Interviewer: The target is centromere protein H isoform X1 from Psittacidae, possibly just one domain of it: MLCRMQVMAALRDKMKQNDNDSQLMLETLQDIVRLSEAVAVCQQVIREKEQKVADIQKERLLLKKVGRQKLMEIHDMMNKLKEKQTTGEVKVLEEMRIAYQKERKITSVIQNVLQCIILGSRVNWAEDPSLKAVVLQLEKKI

The starting design is a 79-residue minibinder: DDDDDDIDAAKDEVRDLMSEVEDSSEGVRELIDAIREAIENHGDDPEAREYFLRLLEQTEKLFARQALFLRAGRKILAQ

Co-folded model of the target and the binder:
Amino acid sequence: MLCRMQVMAALRDKMKQNDNDSQLMLETLQDIVRLSEAVAVCQQVIREKEQKVADIQKERLLLKKVGRQKLMEIHDMMNKLKEKQTTGEVKVLEEMRIAYQKERKITSVIQNVLQCIILGSRVNWAEDPSLKAVVLQLEKKI
Amino acid sequence: DDDDDDIDAAKDEVRDLMSEVEDSSEGVRELIDAIREAIENHGDDPEAREYFLRLLEQTEKLFARQALFLRAGRKILAQ
Repeated sequence: MLCRMQVMAALRDKMKQNDNDSQLMLETLQDIVRLSEAVAVCQQVIREKEQKVADIQKERLLLKKVGRQKLMEIHDMMNKLKEKQTTGEVKVLEEMRIAYQKERKITSVIQNVLQCIILGSRVNWAEDPSLKAVVLQLEKKI
Repeated sequence: DDDDDDIDAAKDEVRDLMSEVEDSSEGVRELIDAIREAIENHGDDPEAREYFLRLLEQTEKLFARQALFLRAGRKILAQ
């Protein structure tokens, strides 16, 4: 704000001294100041998005811990079932658990890559309200 | 023009990611069906039924998350 006011004061003084050249210089410097402020705002938005992604990545690590704990509980139940049941039931459950874990790992990696593309890309996804709504919905746990 | 090339490259990456999730989602759907069939075949044992129901719940949550990913990707590509 102060830098902008100082520039404007200098431009006003030049206008008093000269006519067409001073007006063109004033307009150009005003445009430079406006563009500089727009760049600073964009840079701040980028930093806020990067912090948001870091926070989401921390939350996803916690969710992976909770999911791993649930899978360990399933594993403990399988051991009990193995003691009481035929090998066929234990084998089927184990195969299904392995298949689930494979797909969960693939999905987690792909979601992290998408977030990196959105944050690292120069594509302006935030201007579309419907896309923004879906991306925010994707960031929700449920 | 250079911004358009960057947008096209990002969309190509999103298309590749969507293809991978679509393949995974088909596998997850088949797994959900298999778990539901296992519950019908082994549902008379309460302990076995509990194991399959817990896995079904986690697998259904994974499927729903993949659907959200694909919806986000389709909207990105529609830009």

What does the site look like?

Designer: The binder's two helices lie along a mostly helical stretch of the target, where nonpolar residues such as Met77, Met96, Tyr100 and Ile110 mix with charged ones such as Lys70, Glu73 and Lys84. All structures and outcomes here are computed, with each verdict resting on a predicted interface score rather than an experiment. Each variant is compared with the parent, the best design so far.

Interviewer: What does A38Q do?

Designer: Binder Ala38, in the first helix, rests against target Met96. The variant is expected to be a stronger binder and becomes the parent. Glutamine keeps Met96 and also reaches Val92, so its extra length probably covers more nonpolar surface.

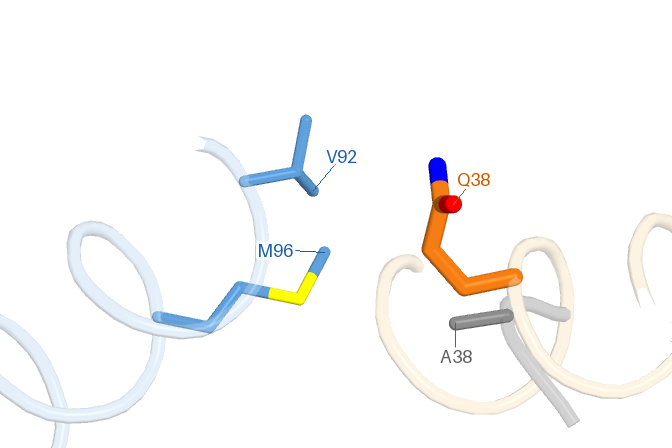
A38Q beside target Val92 and Met96, with the old side chain gray, the new one orange and target residues blue. Here and below, any dashes link polar atoms that lie close in one sampled model; the discussion ignores those that don't recur across predictions.

Interviewer: And Q58E, in the second helix?

Designer: In the parent, Gln58 lies against target Tyr100. This substitution is superior by the score and is kept. Glutamate touches the target's Lys70 and Ile74 as well as Tyr100. No salt bridge appears, but a negative charge near Lys70 plausibly helps.

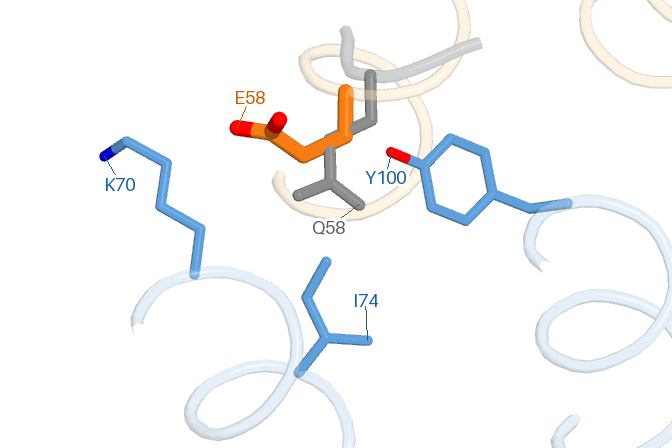
Q58E with target Lys70, Ile74 and Tyr100.

Interviewer: What about E58G with K61R?

Designer: Glu58 has those contacts, while binder Lys61 sits near the like charge of target Lys70. The pair is expected to be a weaker binder, so the parent stays. Glycine only grazes Tyr100, and arginine still faces Lys70. Lost packing and glycine's poor fit in helices are likely costs, though the substitutions cannot be separated.

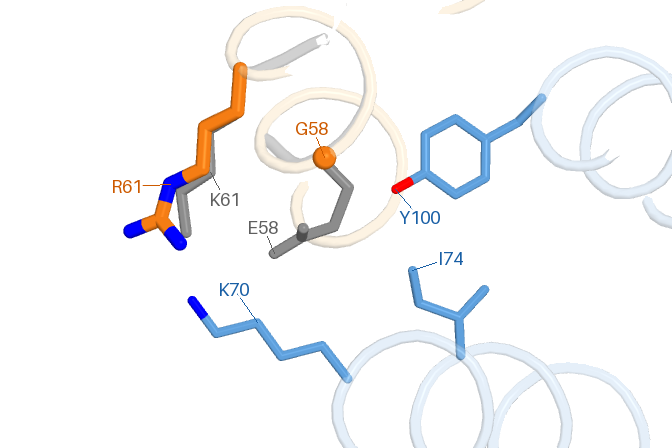
E58G and K61R with target Lys70, Ile74 and Tyr100.

Interviewer: How does E20A with Q38D fare?

Designer: Glu20, in the first helix, hardly reaches target Ile110, and Gln38 covers target Val92 and Met96. By the score, this variant is far inferior. Alanine's contact is just as faint, while aspartate keeps Met96 but loses Val92. A short, charged side chain may suit that greasy patch poorly, but E20A could share the blame.

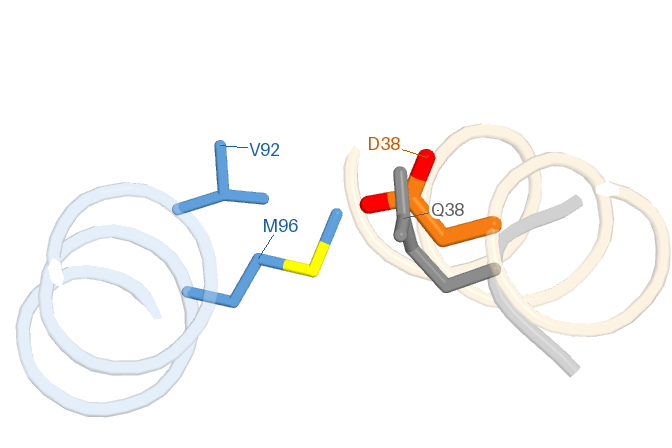
Q38D with target Val92 and Met96.

Interviewer: And T59N?

Designer: Thr59, in the second helix, leans on target Tyr100. A much weaker binder is expected. Asparagine still touches Tyr100, although binder Leu55 loses target Arg97. The contacts hardly explain so large a drop; perhaps threonine's methyl group suits the ring better than an amide.

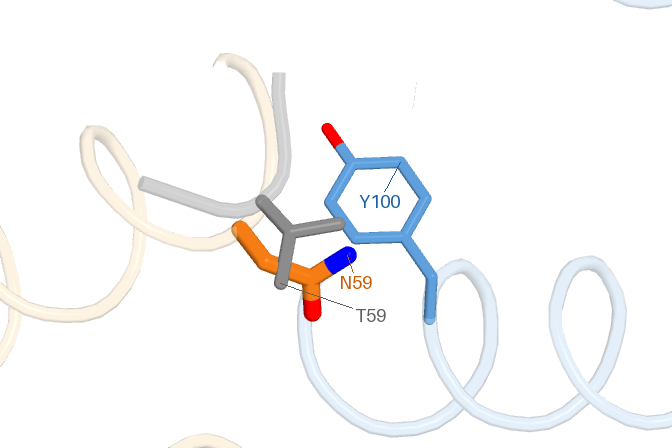
T59N with target Tyr100.

Interviewer: What happens with E58D?

Designer: Glu58 spans target Lys70, Ile74 and Tyr100. The variant is about level by the score, and glutamate stays. Aspartate touches only Tyr100, which suggests that the shared negative charge matters more than glutamate's reach.

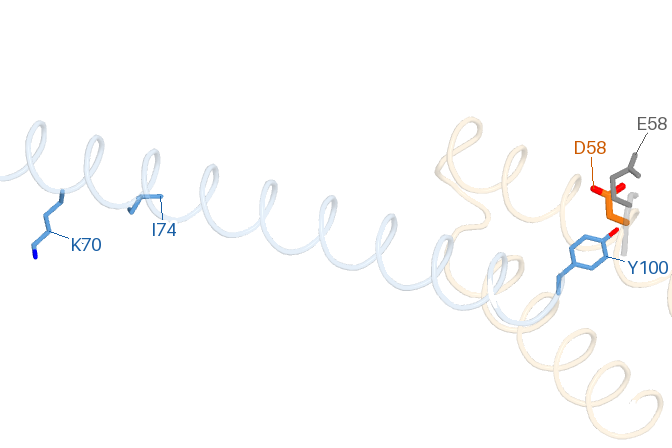
E58D with target Lys70, Ile74 and Tyr100.

Interviewer: And L62D?

Designer: Leu62, midway along the second helix, nestles among target Tyr100, Glu103, Arg104 and Thr107. This variant is expected to be a far weaker binder. The prediction cannot place it reliably, so new contacts are unknown. Presumably burying a carboxylate here costs too much, even with Arg104 nearby.

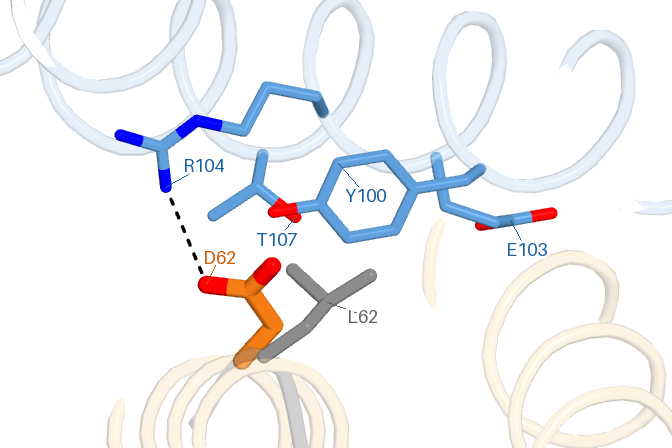
L62D with target Tyr100, Glu103, Arg104 and Thr107.

Interviewer: What does I76F do?

Designer: Ile76, near the end of the second helix, meets target Ile118 and Leu131. Phenylalanine is far inferior by the score. It touches the target's Ile117, Ile118, Ser121 and Val123 but leaves Leu131, and distant binder Tyr51 loses target Ile74 and Met78. The ring may be too bulky, shifting the whole binder.

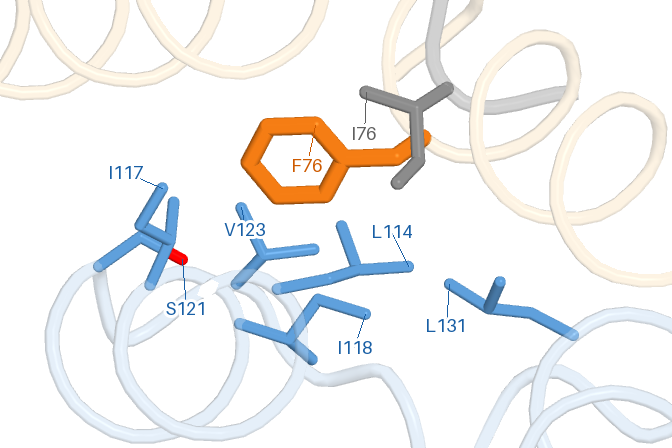
I76F with target Leu114, Ile117, Ile118, Ser121, Val123 and Leu131.

Interviewer: And E47R together with Q79E?

Designer: Glu47, early in the second helix, forms a salt bridge with target Lys84, and the terminal Gln79 touches target Asn124. The expectation is a weaker binder. Arginine finds no lasting partner, and the new glutamate only brushes target Val123. The broken salt bridge is a plausible cause, though neither substitution is isolated.

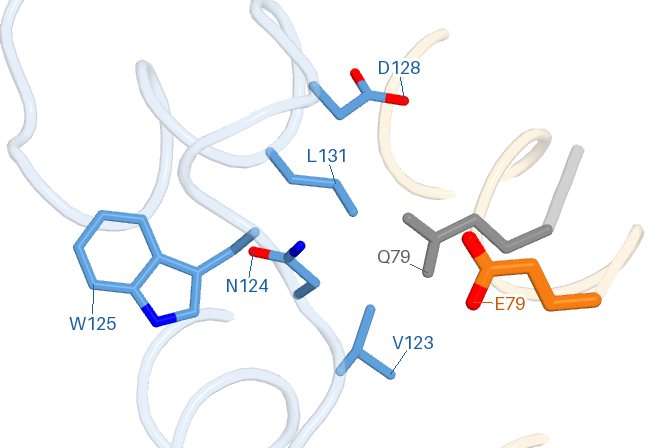
Q79E with target Val123, Asn124, Trp125, Asp128 and Leu131.

Interviewer: What about A48W with L62K?

Designer: Ala48, in the second helix, just skims target Leu81, while Leu62 fills its place between target Tyr100 and Thr107. The score makes this variant far inferior, and no dependable binding arrangement emerges. Tryptophan might crowd the interface, but together with L62D the result suggests that position 62 dislikes either charge.

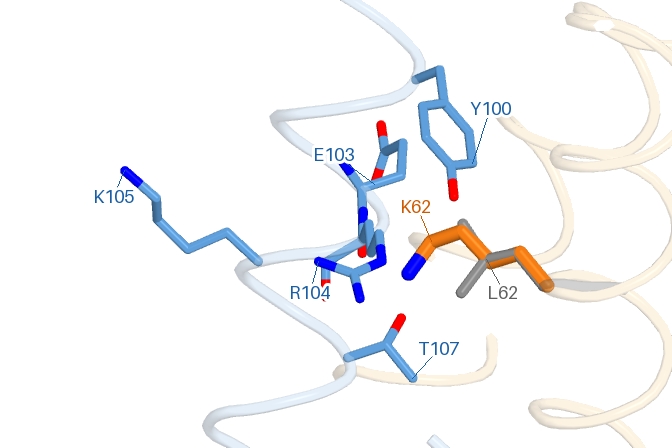
L62K laid onto the parent's pose, with target Tyr100, Glu103, Arg104, Lys105 and Thr107.

Interviewer: And R54I?

Designer: Arg54, in the second helix, makes a salt bridge with target Glu73 and lies across Ile74 and Met77. The variant is expected to be a weaker binder. Isoleucine holds no consistent contact with the target, probably lacking both the reach and the charge that arginine offers.

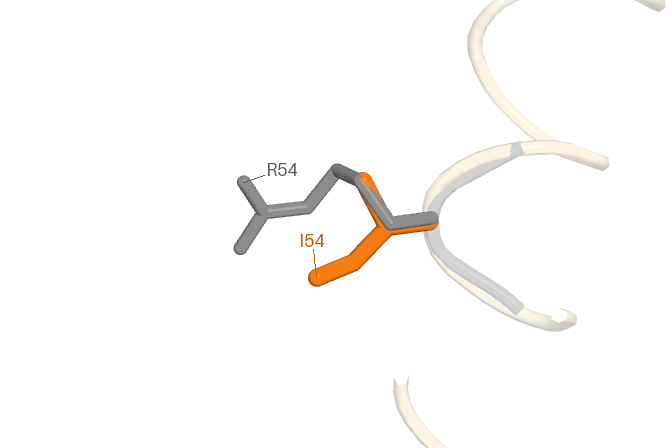
R54I, with the old binder laid onto the new pose and no target residue close enough to draw.

Interviewer: How does N41R with R65Q come out?

Designer: Asn41, in the first helix, has no regular target partner. Arg65, in the second, touches target Thr107 and hydrogen-bonds to Ser108 and Gln111, but sits near the positive Arg104. The pair is superior by the score and becomes the parent. Binder Arg41 also lacks a partner, while Gln65 keeps Thr107 and the bond to Gln111. Relief of charge repulsion is a likely reason, though N41R may contribute.

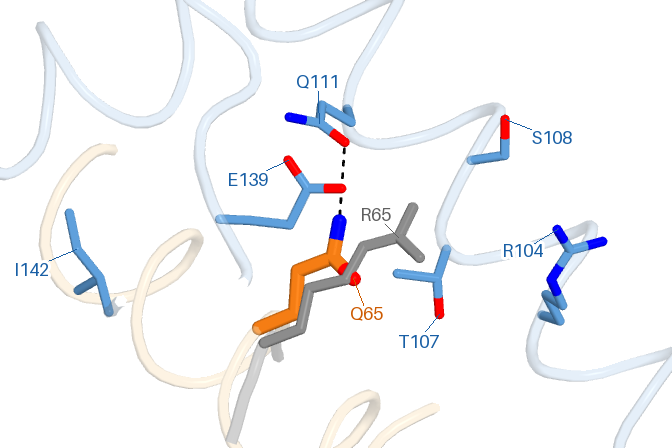
R65Q with target Arg104, Thr107, Ser108, Gln111, Glu139 and Ile142.

Interviewer: And A34I?

Designer: Ala34, in the first helix, scarcely reaches target Met96. A stronger binder is expected, and the substitution is carried forward. Isoleucine settles against Met96, as does the neighboring binder Ile35, so the methionine is probably buried more fully.

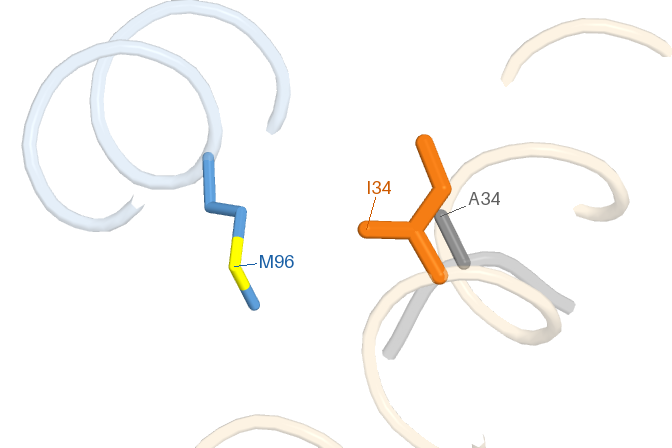
A34I with target Met96.

Interviewer: What does D3W do?

Designer: In this parent, Asp3, near the start of the first helix, only grazes target Arg122. The score is essentially unchanged, so aspartate stays. Tryptophan merely brushes the target's Ser121 and Arg122, apparently too peripheral for its bulk to matter.

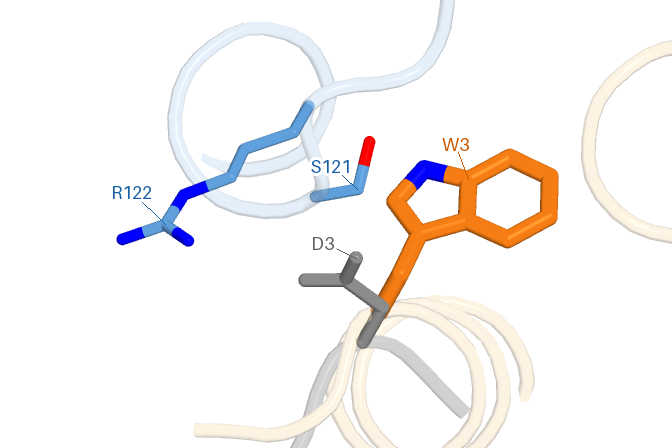
D3W with target Ser121 and Arg122.

Interviewer: And Y51K?

Designer: Tyr51, in the second helix, sits among target Ile74, Met77, Met78, Leu81 and Leu93. Lysine is inferior by the score. It keeps only Leu93, and binder Glu47 loses its salt bridge to target Lys84. A slender, charged chain probably cannot replace a broad ring in this nonpolar cluster.

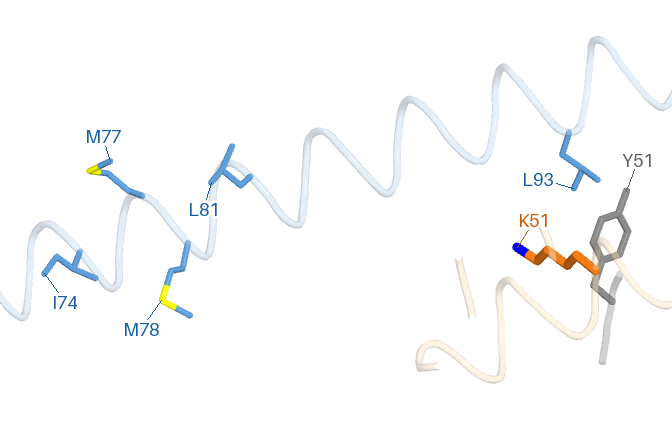
Y51K with target Ile74, Met77, Met78, Leu81 and Leu93.

Interviewer: What about A48L with R54E?

Designer: Ala48 now rests on target Leu81, and Arg54 pairs with target Glu73 while covering Ile74 and Met77. This variant is expected to be a weaker binder. Leucine adds the target's Gln85 and Leu93, while glutamate bridges to Lys70 instead and keeps Met77. As with R54I, losing the Glu73 pairing may be the cost, but leucine's effect is not isolated.

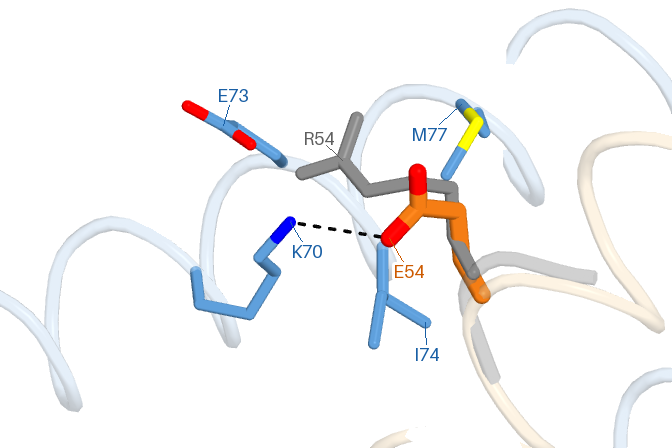
R54E with target Lys70, Glu73, Ile74 and Met77.

Interviewer: Which design comes out best overall?

Designer: The one carrying A34I, A38Q, N41R, Q58E and R65Q. Its interface is confidently predicted, and it is expected to be a far stronger binder than the start: DDDDDDIDAAKDEVRDLMSEVEDSSEGVRELIDIIREQIERHGDDPEAREYFLRLLEETEKLFAQQALFLRAGRKILAQ

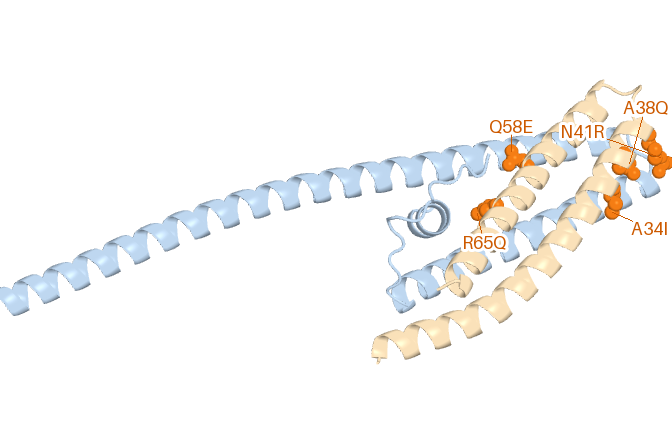
The final complex, with the target pale blue, the binder pale orange and side chains that differ from the start as orange spheres.

Interviewer: So what does this target want from a binder?

Designer: The predictions favor well-fitted packing along both helices. On the binder, that means Leu62 beside target Tyr100, Thr59 rather than asparagine, Tyr51 in the cluster around target Met77, and Ile76 against target Ile118 and Leu131. Around target Met96, they prefer Ile34 and Gln38 to alanines. Binder Leu17, Leu31, Phe52, Leu55 and Phe69 also carry the modelled interface, though no variant probes them.

They also favor matched charges: binder Arg54 opposite target Glu73, an acidic residue at 58 near target Lys70 and, less certainly, Glu47 by target Lys84 and a neutral Gln65 near target Arg104. Extra bulk at position 3 brings no predicted gain. What the predictions advise against is charge at 62, lysine at 51, phenylalanine at 76, and trading away Arg54.